# Designing a minibinder for a Streptomyces IS3 family transposase

The target is an IS3 family transposase from Streptomyces.

Target sequence: MSELYRLIHAEKANHPITLLCRVLHVARSSYYAWREGETARRKRQAADDALAHEITVLHIASRRTYGVPRIHAELRRLGR

Starting binder: MSPELREARVRFGEFLEARERNASEEVRFRMARRLASARSRFSRAGGTRAEFIAGLRPQAEVMEDPDADLDALYSLLAPLARMQ

Predicted complex (target, then binder):
């Protein structure tokens, strides 16, 4: 499905898109639609990865057993 | 003609035929991968880009611009071989 488009995308710097599409019998509109979708997918994946990282950081912090009183004591130690 | 170039011509014919009949993307990709493998074997046997292109040129007459189309095709075969 996307394998031919990935191939075109890999070589776009070396040859015109029109030529690559002609050689592979791929509609240019299909390639551009795929490329637009890839940009959106990469953007969503990056956002998902950032959220997953943030959740991981929060889990690590929460395992330090910070309760409200403990947080106050820990902040005083670190604020030195 | 070397056996590697003879194989390459067979794979190129399969690629062109799949293109001509508008075979599925999976089939067209598979034929392109087989051609990429043939190019790799030809290259390892000491074959050059110029020799490969010249060997395939007669079959490329069915393409819109045989010289430009073969040059572009050759460039596609290296990244194609890396797409496992």
């Amino acid at each position: 499905m996307s394998e031919l488009y990935r191939l075109i995308h890999a070589e776009k710097a070396n040859h015109p898109i029109t030529l690559l599409c002609r050689v592979l019998h791929v509609a240019r509109s299909s390639y551009y639609a795929w490329r637009e979708g890839e940009t959106a997918r990469r953007k969503r994946q990056a956002a998902d990865d950032a959220l997953a990282h943030e959740i991981t950081v929060l889990h690590i912090a929460s395992r330090r057993t910070y309760g409200v009183p403990r947080i106050h004591a820990e902040l005083r130690r670190l604020g030195r | 003609m070397s056996p590697e170039l003879r194989e390459a011509r067979v794979r190129f014919g399969e690629f062109l035929e799949a293109r001509e009949r508008n075979a599925s993307e999976e089939v067209r990709f598979r034929m392109a991968r087989r051609l990429a493998s043939a190019r790799s074997r030809f290259s390892r046997a000491g074959g050059t880009r110029a020799e490969f292109i010249a060997g395939l040129r007669p079959q490329a007459e069915v393409m819109e611009d045989p010289d430009a189309d073969l040059d572009a095709l050759y460039s596609l075969l290296a990244p194609l071989a890396r797409m496992q």

None of these binders has been made or tested, so all structures and binding effects are predictions.

## Around the target's R22 and its N-terminal helix

Trial 1 makes the swap E64P in a binder loop, where the glutamate forms a salt bridge with the target's R22. The modelled interaction is essentially unchanged, so the starting design remains the template, the best design so far. Proline still touches R22 but cannot pair with its charge, which suggests that this bridge is dispensable.

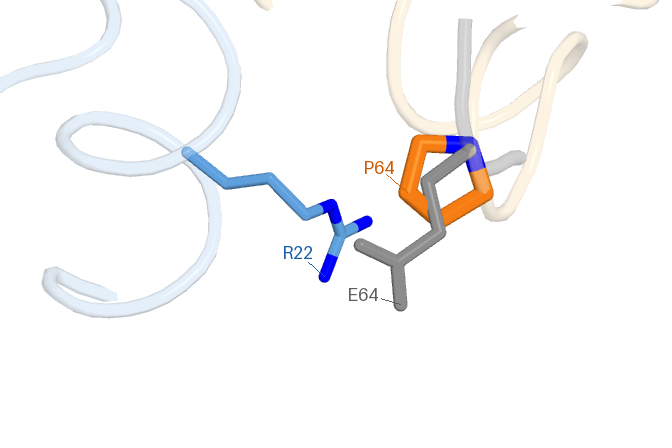
E64P beside the target's R22, with the old side chain in gray, the new one in orange and target residues in blue. Dashes in these pictures mark polar contacts in a single prediction; a bond that most other predictions lack is treated as absent in the text.

Trial 2 tries M83L at the end of binder helix 4, where methionine lies against the target's E3, R6 and L7. The predicted effect is negative. Leucine keeps only L7, perhaps because a branched side chain has less reach than flexible methionine.

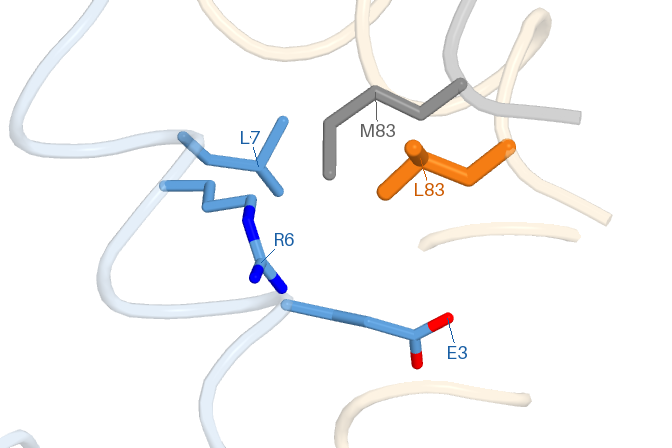
M83L with the target's E3, R6 and L7.

In trial 3, D69N replaces a helix 4 aspartate that pairs with the target's R22 and touches V23. The modelled interface deteriorates. Asparagine keeps V23 but loses R22, and the binder's R19 loses its hydrogen bonds to the target's V23 and H25. Since the two side chains have nearly the same shape, the missing charge is the likely cause.

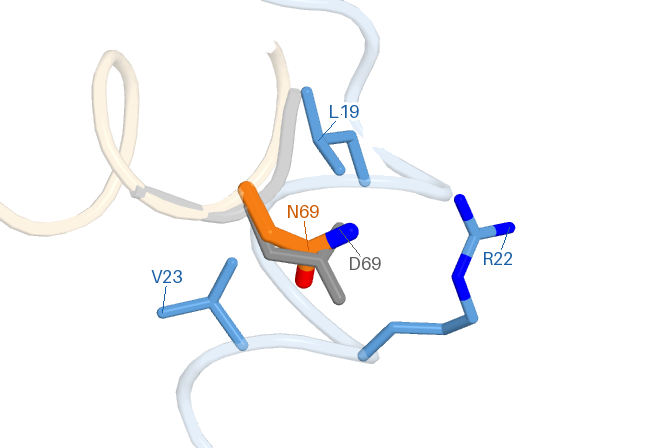
D69N with the target's L19, R22 and V23.

Trial 4 is F15Q in binder helix 1, where phenylalanine rests on the target's L24. This variant is expected to be a much weaker binder. It has no reliably predicted placement on the target. The L24 contact also disappears in trial 1 without harm, so the ring may matter more for holding the binder's own helices together.

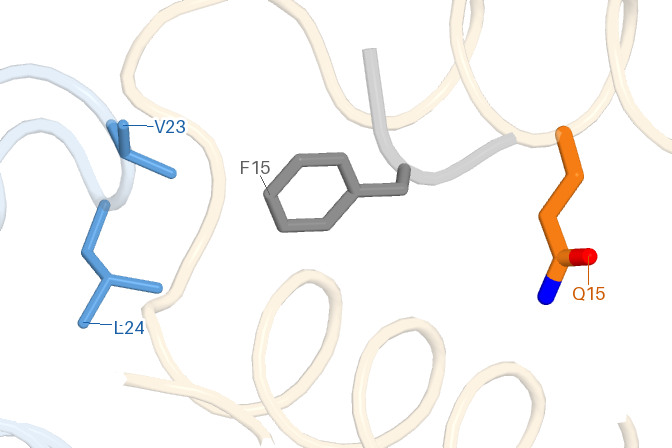
F15Q near the target's V23 and L24, with the variant laid onto the earlier design's pose.

Trial 5 returns to the aspartate that bridges to the target's R22 and touches V23, this time with D69E. The modelled interaction gets stronger, and this design becomes the template. Glutamate lies against both residues, though without a salt bridge, and the binder's A68 now meets the target's L19. The extra methylene probably improves the fit while keeping negative charge near the arginine.

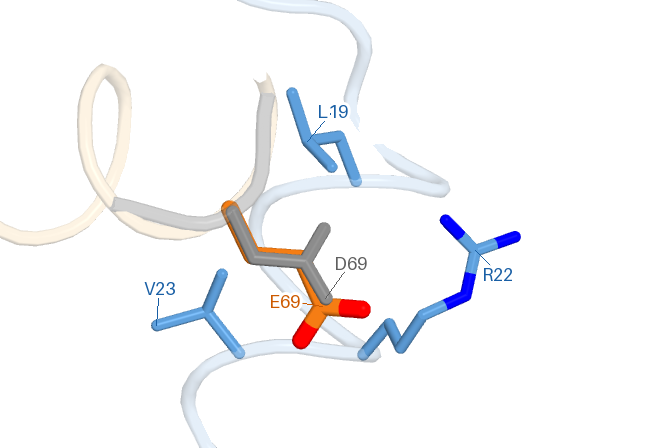
D69E with the target's L19, R22 and V23.

## The target's H15 and the patch from L4 to H25

Trial 6 tests D71L in helix 4, where aspartate only grazes the target's H15. Predicted binding holds steady. Leucine is just as peripheral, so its hydrophobic surface probably has little to bury against.

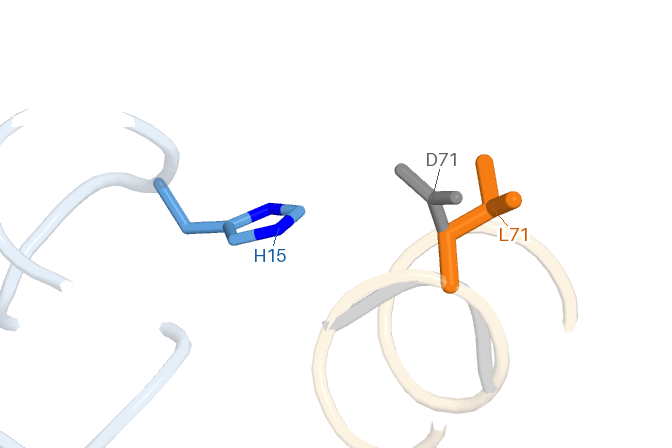
D71L beside the target's H15.

Trial 7, R28H, replaces a helix 2 arginine that hydrogen-bonds to the backbone of the target's L24 and H25. The modelled interface is about as good as before. Histidine gives up those bonds and leans on H25, suggesting that ring contact can stand in for them.

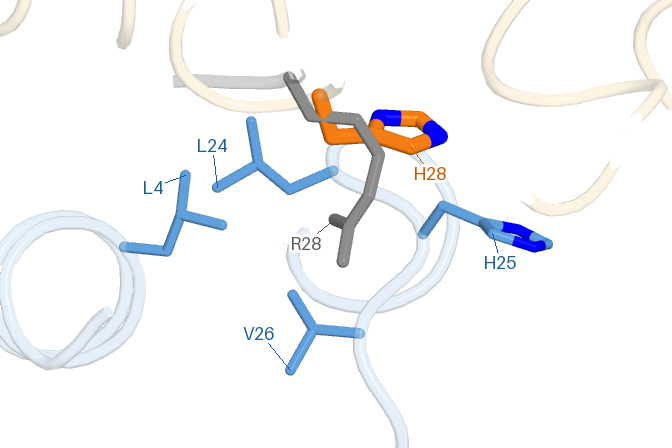
R28H with the target's L4, L24, H25 and V26.

Trial 8 combines F29H and L73W. The binder's F29 covers the target's E3 and L4, while L73 sits on V23. Together the swaps are predicted to weaken binding greatly. Histidine keeps both contacts and tryptophan adds the target's L24, so lost contacts are not the explanation. The bulky indole may crowd the interface, but neither swap is tested alone.

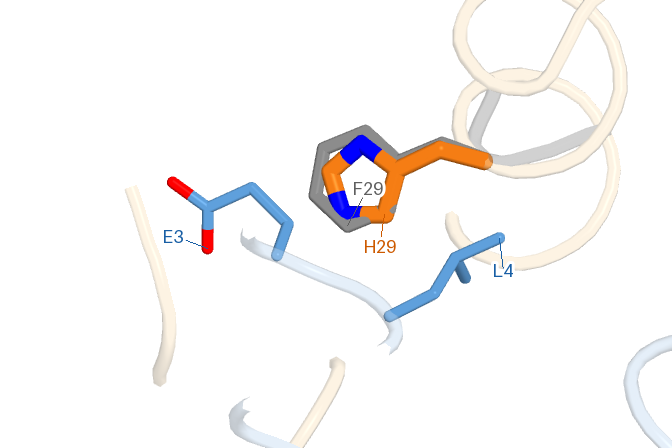
F29H with the target's E3 and L4.

Trial 9 pairs R19K with R28F. In the template, the binder's R19 hydrogen-bonds to the backbone of the target's R22 and V23 and touches H25, while R28 bonds to the backbone of L24 and H25. The modelled interface improves, and both swaps enter the template. Lysine preserves the contacts at position 19, and phenylalanine lies against L24 and H25. A plausible reading is that lysine caps the exposed carbonyls at the end of the target helix while the ring buries nonpolar surface, though the credit cannot be divided.

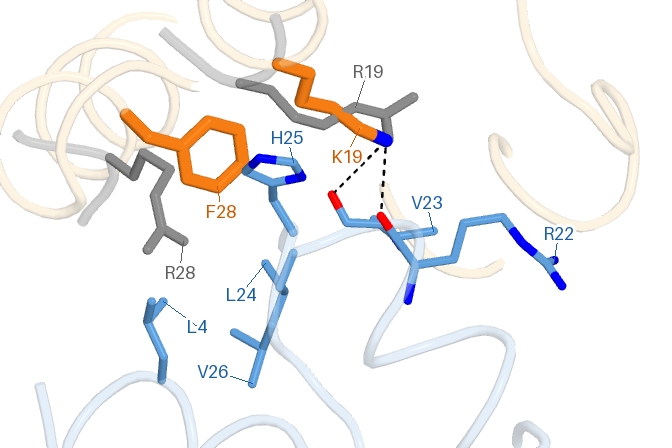
R19K and R28F with the target's L4, R22, V23, L24, H25 and V26.

## Binder helices 2 and 4

Trial 10 brings E69Y and S75H. The binder's E69 spans the target's L19, R22 and V23, and S75 hydrogen-bonds to H15. The modelled interaction gets weaker. Tyrosine retains only V23, histidine hardly reaches H15, and the binder's K19 loses its bond to V23. Either the lost charge or the lost serine bond could be responsible.

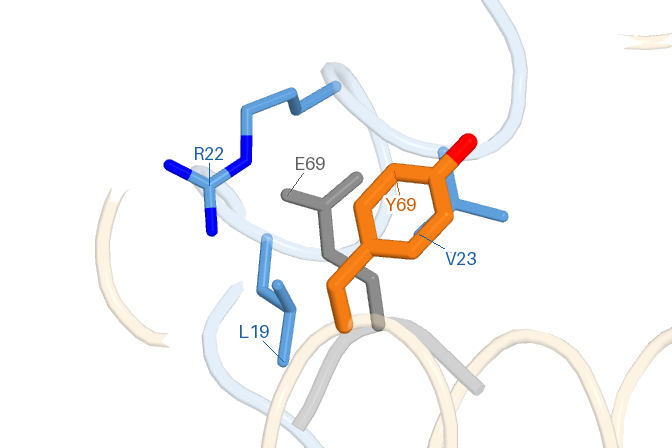
E69Y with the target's L19, R22 and V23.

Trial 11 is F29N, at a binder phenylalanine that now touches only the target's L4. The predicted effect is neutral. Asparagine makes only faint contact with L4, so the ring seems to contribute little in this template.

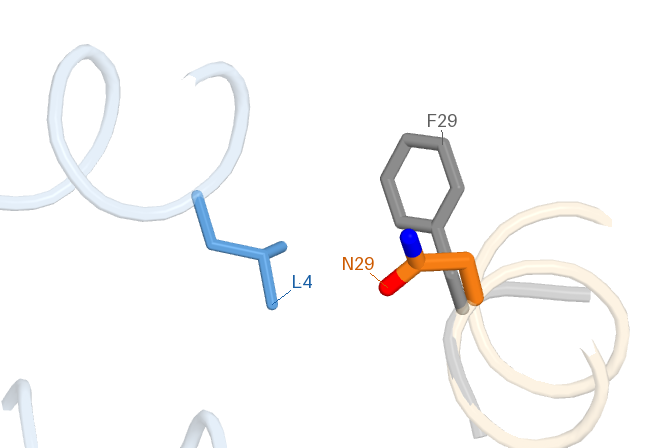
F29N beside the target's L4.

Trial 12 swaps the same ring on the target's L4 for tyrosine, F29Y. Predicted binding stays level. Tyrosine keeps the contact, and its hydroxyl brings no evident gain. Tolerance at this position casts suspicion on L73W in trial 8, although that trial uses an earlier template.

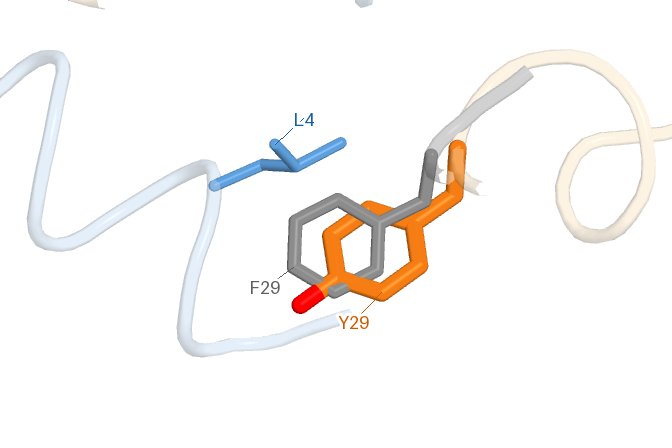
F29Y beside the target's L4.

In trial 13, L73V shortens the binder leucine that rests on the target's V23. The variant is expected to be a weaker binder. Valine still touches V23, so the contacts alone do not explain this. It may fill the space less well, and its beta branch suits a helix less than leucine does.

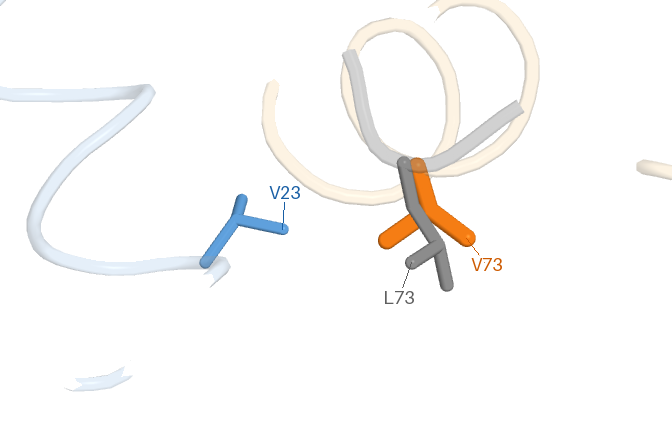
L73V beside the target's V23.

Trial 14 repeats D71L on the current template, where the aspartate still only brushes the target's H15. There is no appreciable change in the modelled interaction. Leucine again remains at the fringe, apparently too far out to matter.

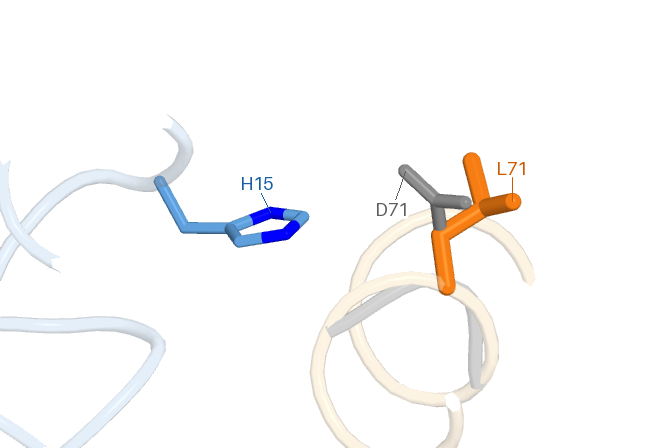
D71L next to the target's H15.

Trial 15 joins K19L and D71Y. The binder's lysine bonds to the backbone of the target's R22 and V23 and touches H25, while D71 skims H15. The pair is predicted to weaken binding. Tyrosine makes fuller contact with H15, but leucine cannot donate the side-chain hydrogen bonds, and the binder's F28 loses H25. The missing backbone bonds are the likelier cause, though the swaps are not separated.

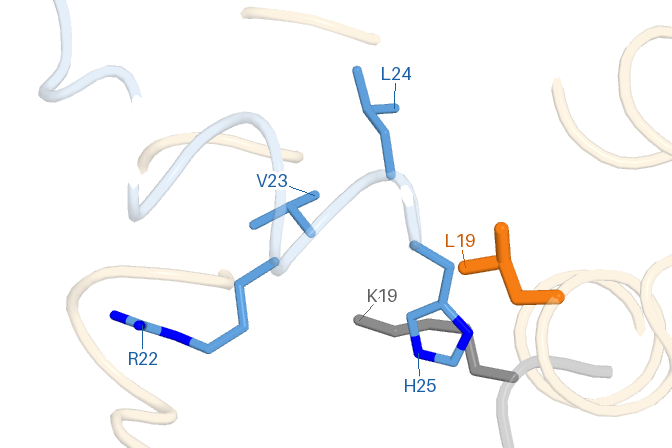
K19L with the target's R22, V23, L24 and H25.

## Along the target's L7, E11, H15 and L19

Trial 16 makes A72S and P79I in helix 4. The binder's alanine nestles against the target's H15 and L19, and the proline touches L7. The modelled interface deteriorates sharply. Serine gains a hydrogen bond to H15 as the binder's S75 loses its own, and isoleucine reaches L7, A10 and E11. The added contacts give no clear account of the decline. A hydroxyl may fit poorly in alanine's snug site, or isoleucine may alter the helix.

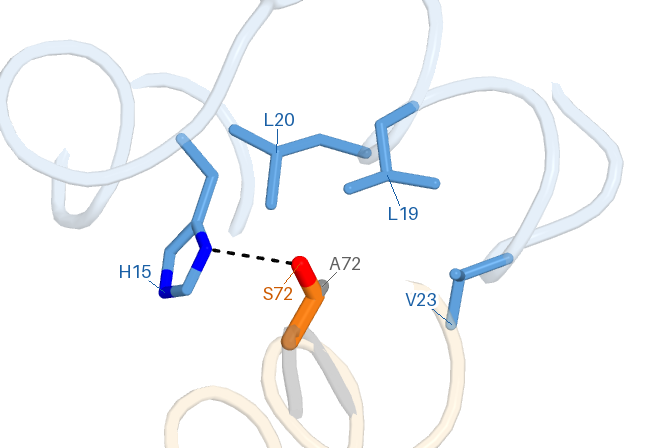
A72S with the target's H15, L19, L20 and V23, with the old binder laid onto the new pose.

Trial 17 combines F28G and A72P, replacing the binder's ring on the target's L24 and H25 and its alanine against H15 and L19. The predicted effect is strongly negative. The binder shifts on the target, glycine holds no lasting contact, and proline only skirts H15, L19 and V23. Both residues tend to destabilize helices, so either could unsettle the interface.

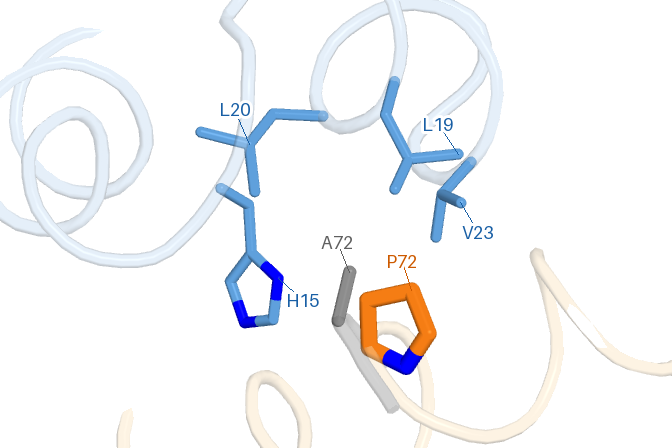
A72P with the target's H15, L19, L20 and V23.

Trial 18 is P79R, at the binder proline that touches the target's L7. This swap is predicted to strengthen binding and is kept. Arginine extends along L7, A10 and E11 and forms a salt bridge with E11. Isoleucine reaches the same residues in trial 16, so the charge pair is an attractive explanation, although A72S clouds that comparison.

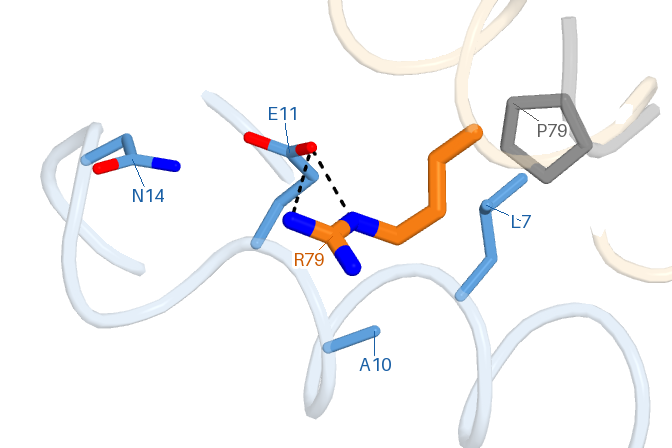
P79R with the target's L7, A10, E11 and N14.

## The complex as a whole

The best design comes from trial 18 and carries R19K, R28F, D69E and P79R. Its interface is modelled with confidence, and it is expected to be a much stronger binder than the starting design.

Final binder: MSPELREARVRFGEFLEAKERNASEEVFFRMARRLASARSRFSRAGGTRAEFIAGLRPQAEVMEDPDAELDALYSLLARLARMQ

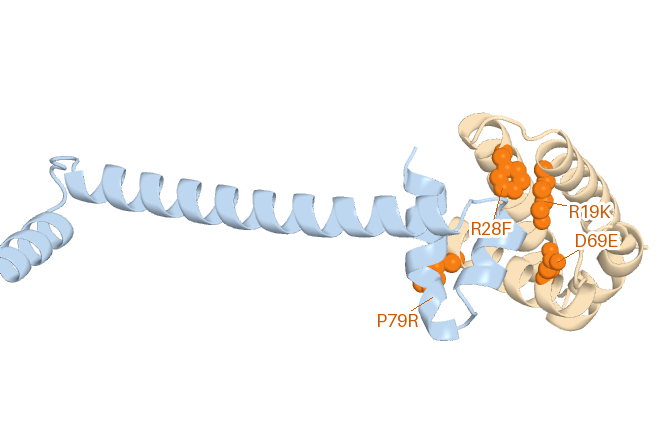
The whole final complex, with the target in pale blue, the binder in pale orange and side chains that differ from the start as orange spheres.

## What the target wants from a binder

The predictions favor a helix laid across the target's hydrophobic L7, L19, L20, V23 and L24. The binder's L76 sits at the center, flanked by A72, L73 and L80, although positions 76 and 80 are never varied. Leucine is preferred to valine at 73, and alanine is the safest choice at 72. Around this core, the models favor glutamate at 69 near the target's R22 and arginine at 79 opposite E11, with S75 bonding to H15. At the end of the target's second helix, the preferred combination is lysine at binder position 19, donating to the backbone, and phenylalanine at 28, covering L24 and H25.

Binder positions 29, 64 and 71 tolerate the single swaps tried. The predictions argue against glutamine at 15, asparagine at 69 and leucine at 83. On the less certain evidence of paired swaps, they also discourage tryptophan at 73, serine at 72, losing the donor at 19, and helix breakers at 28 or 72.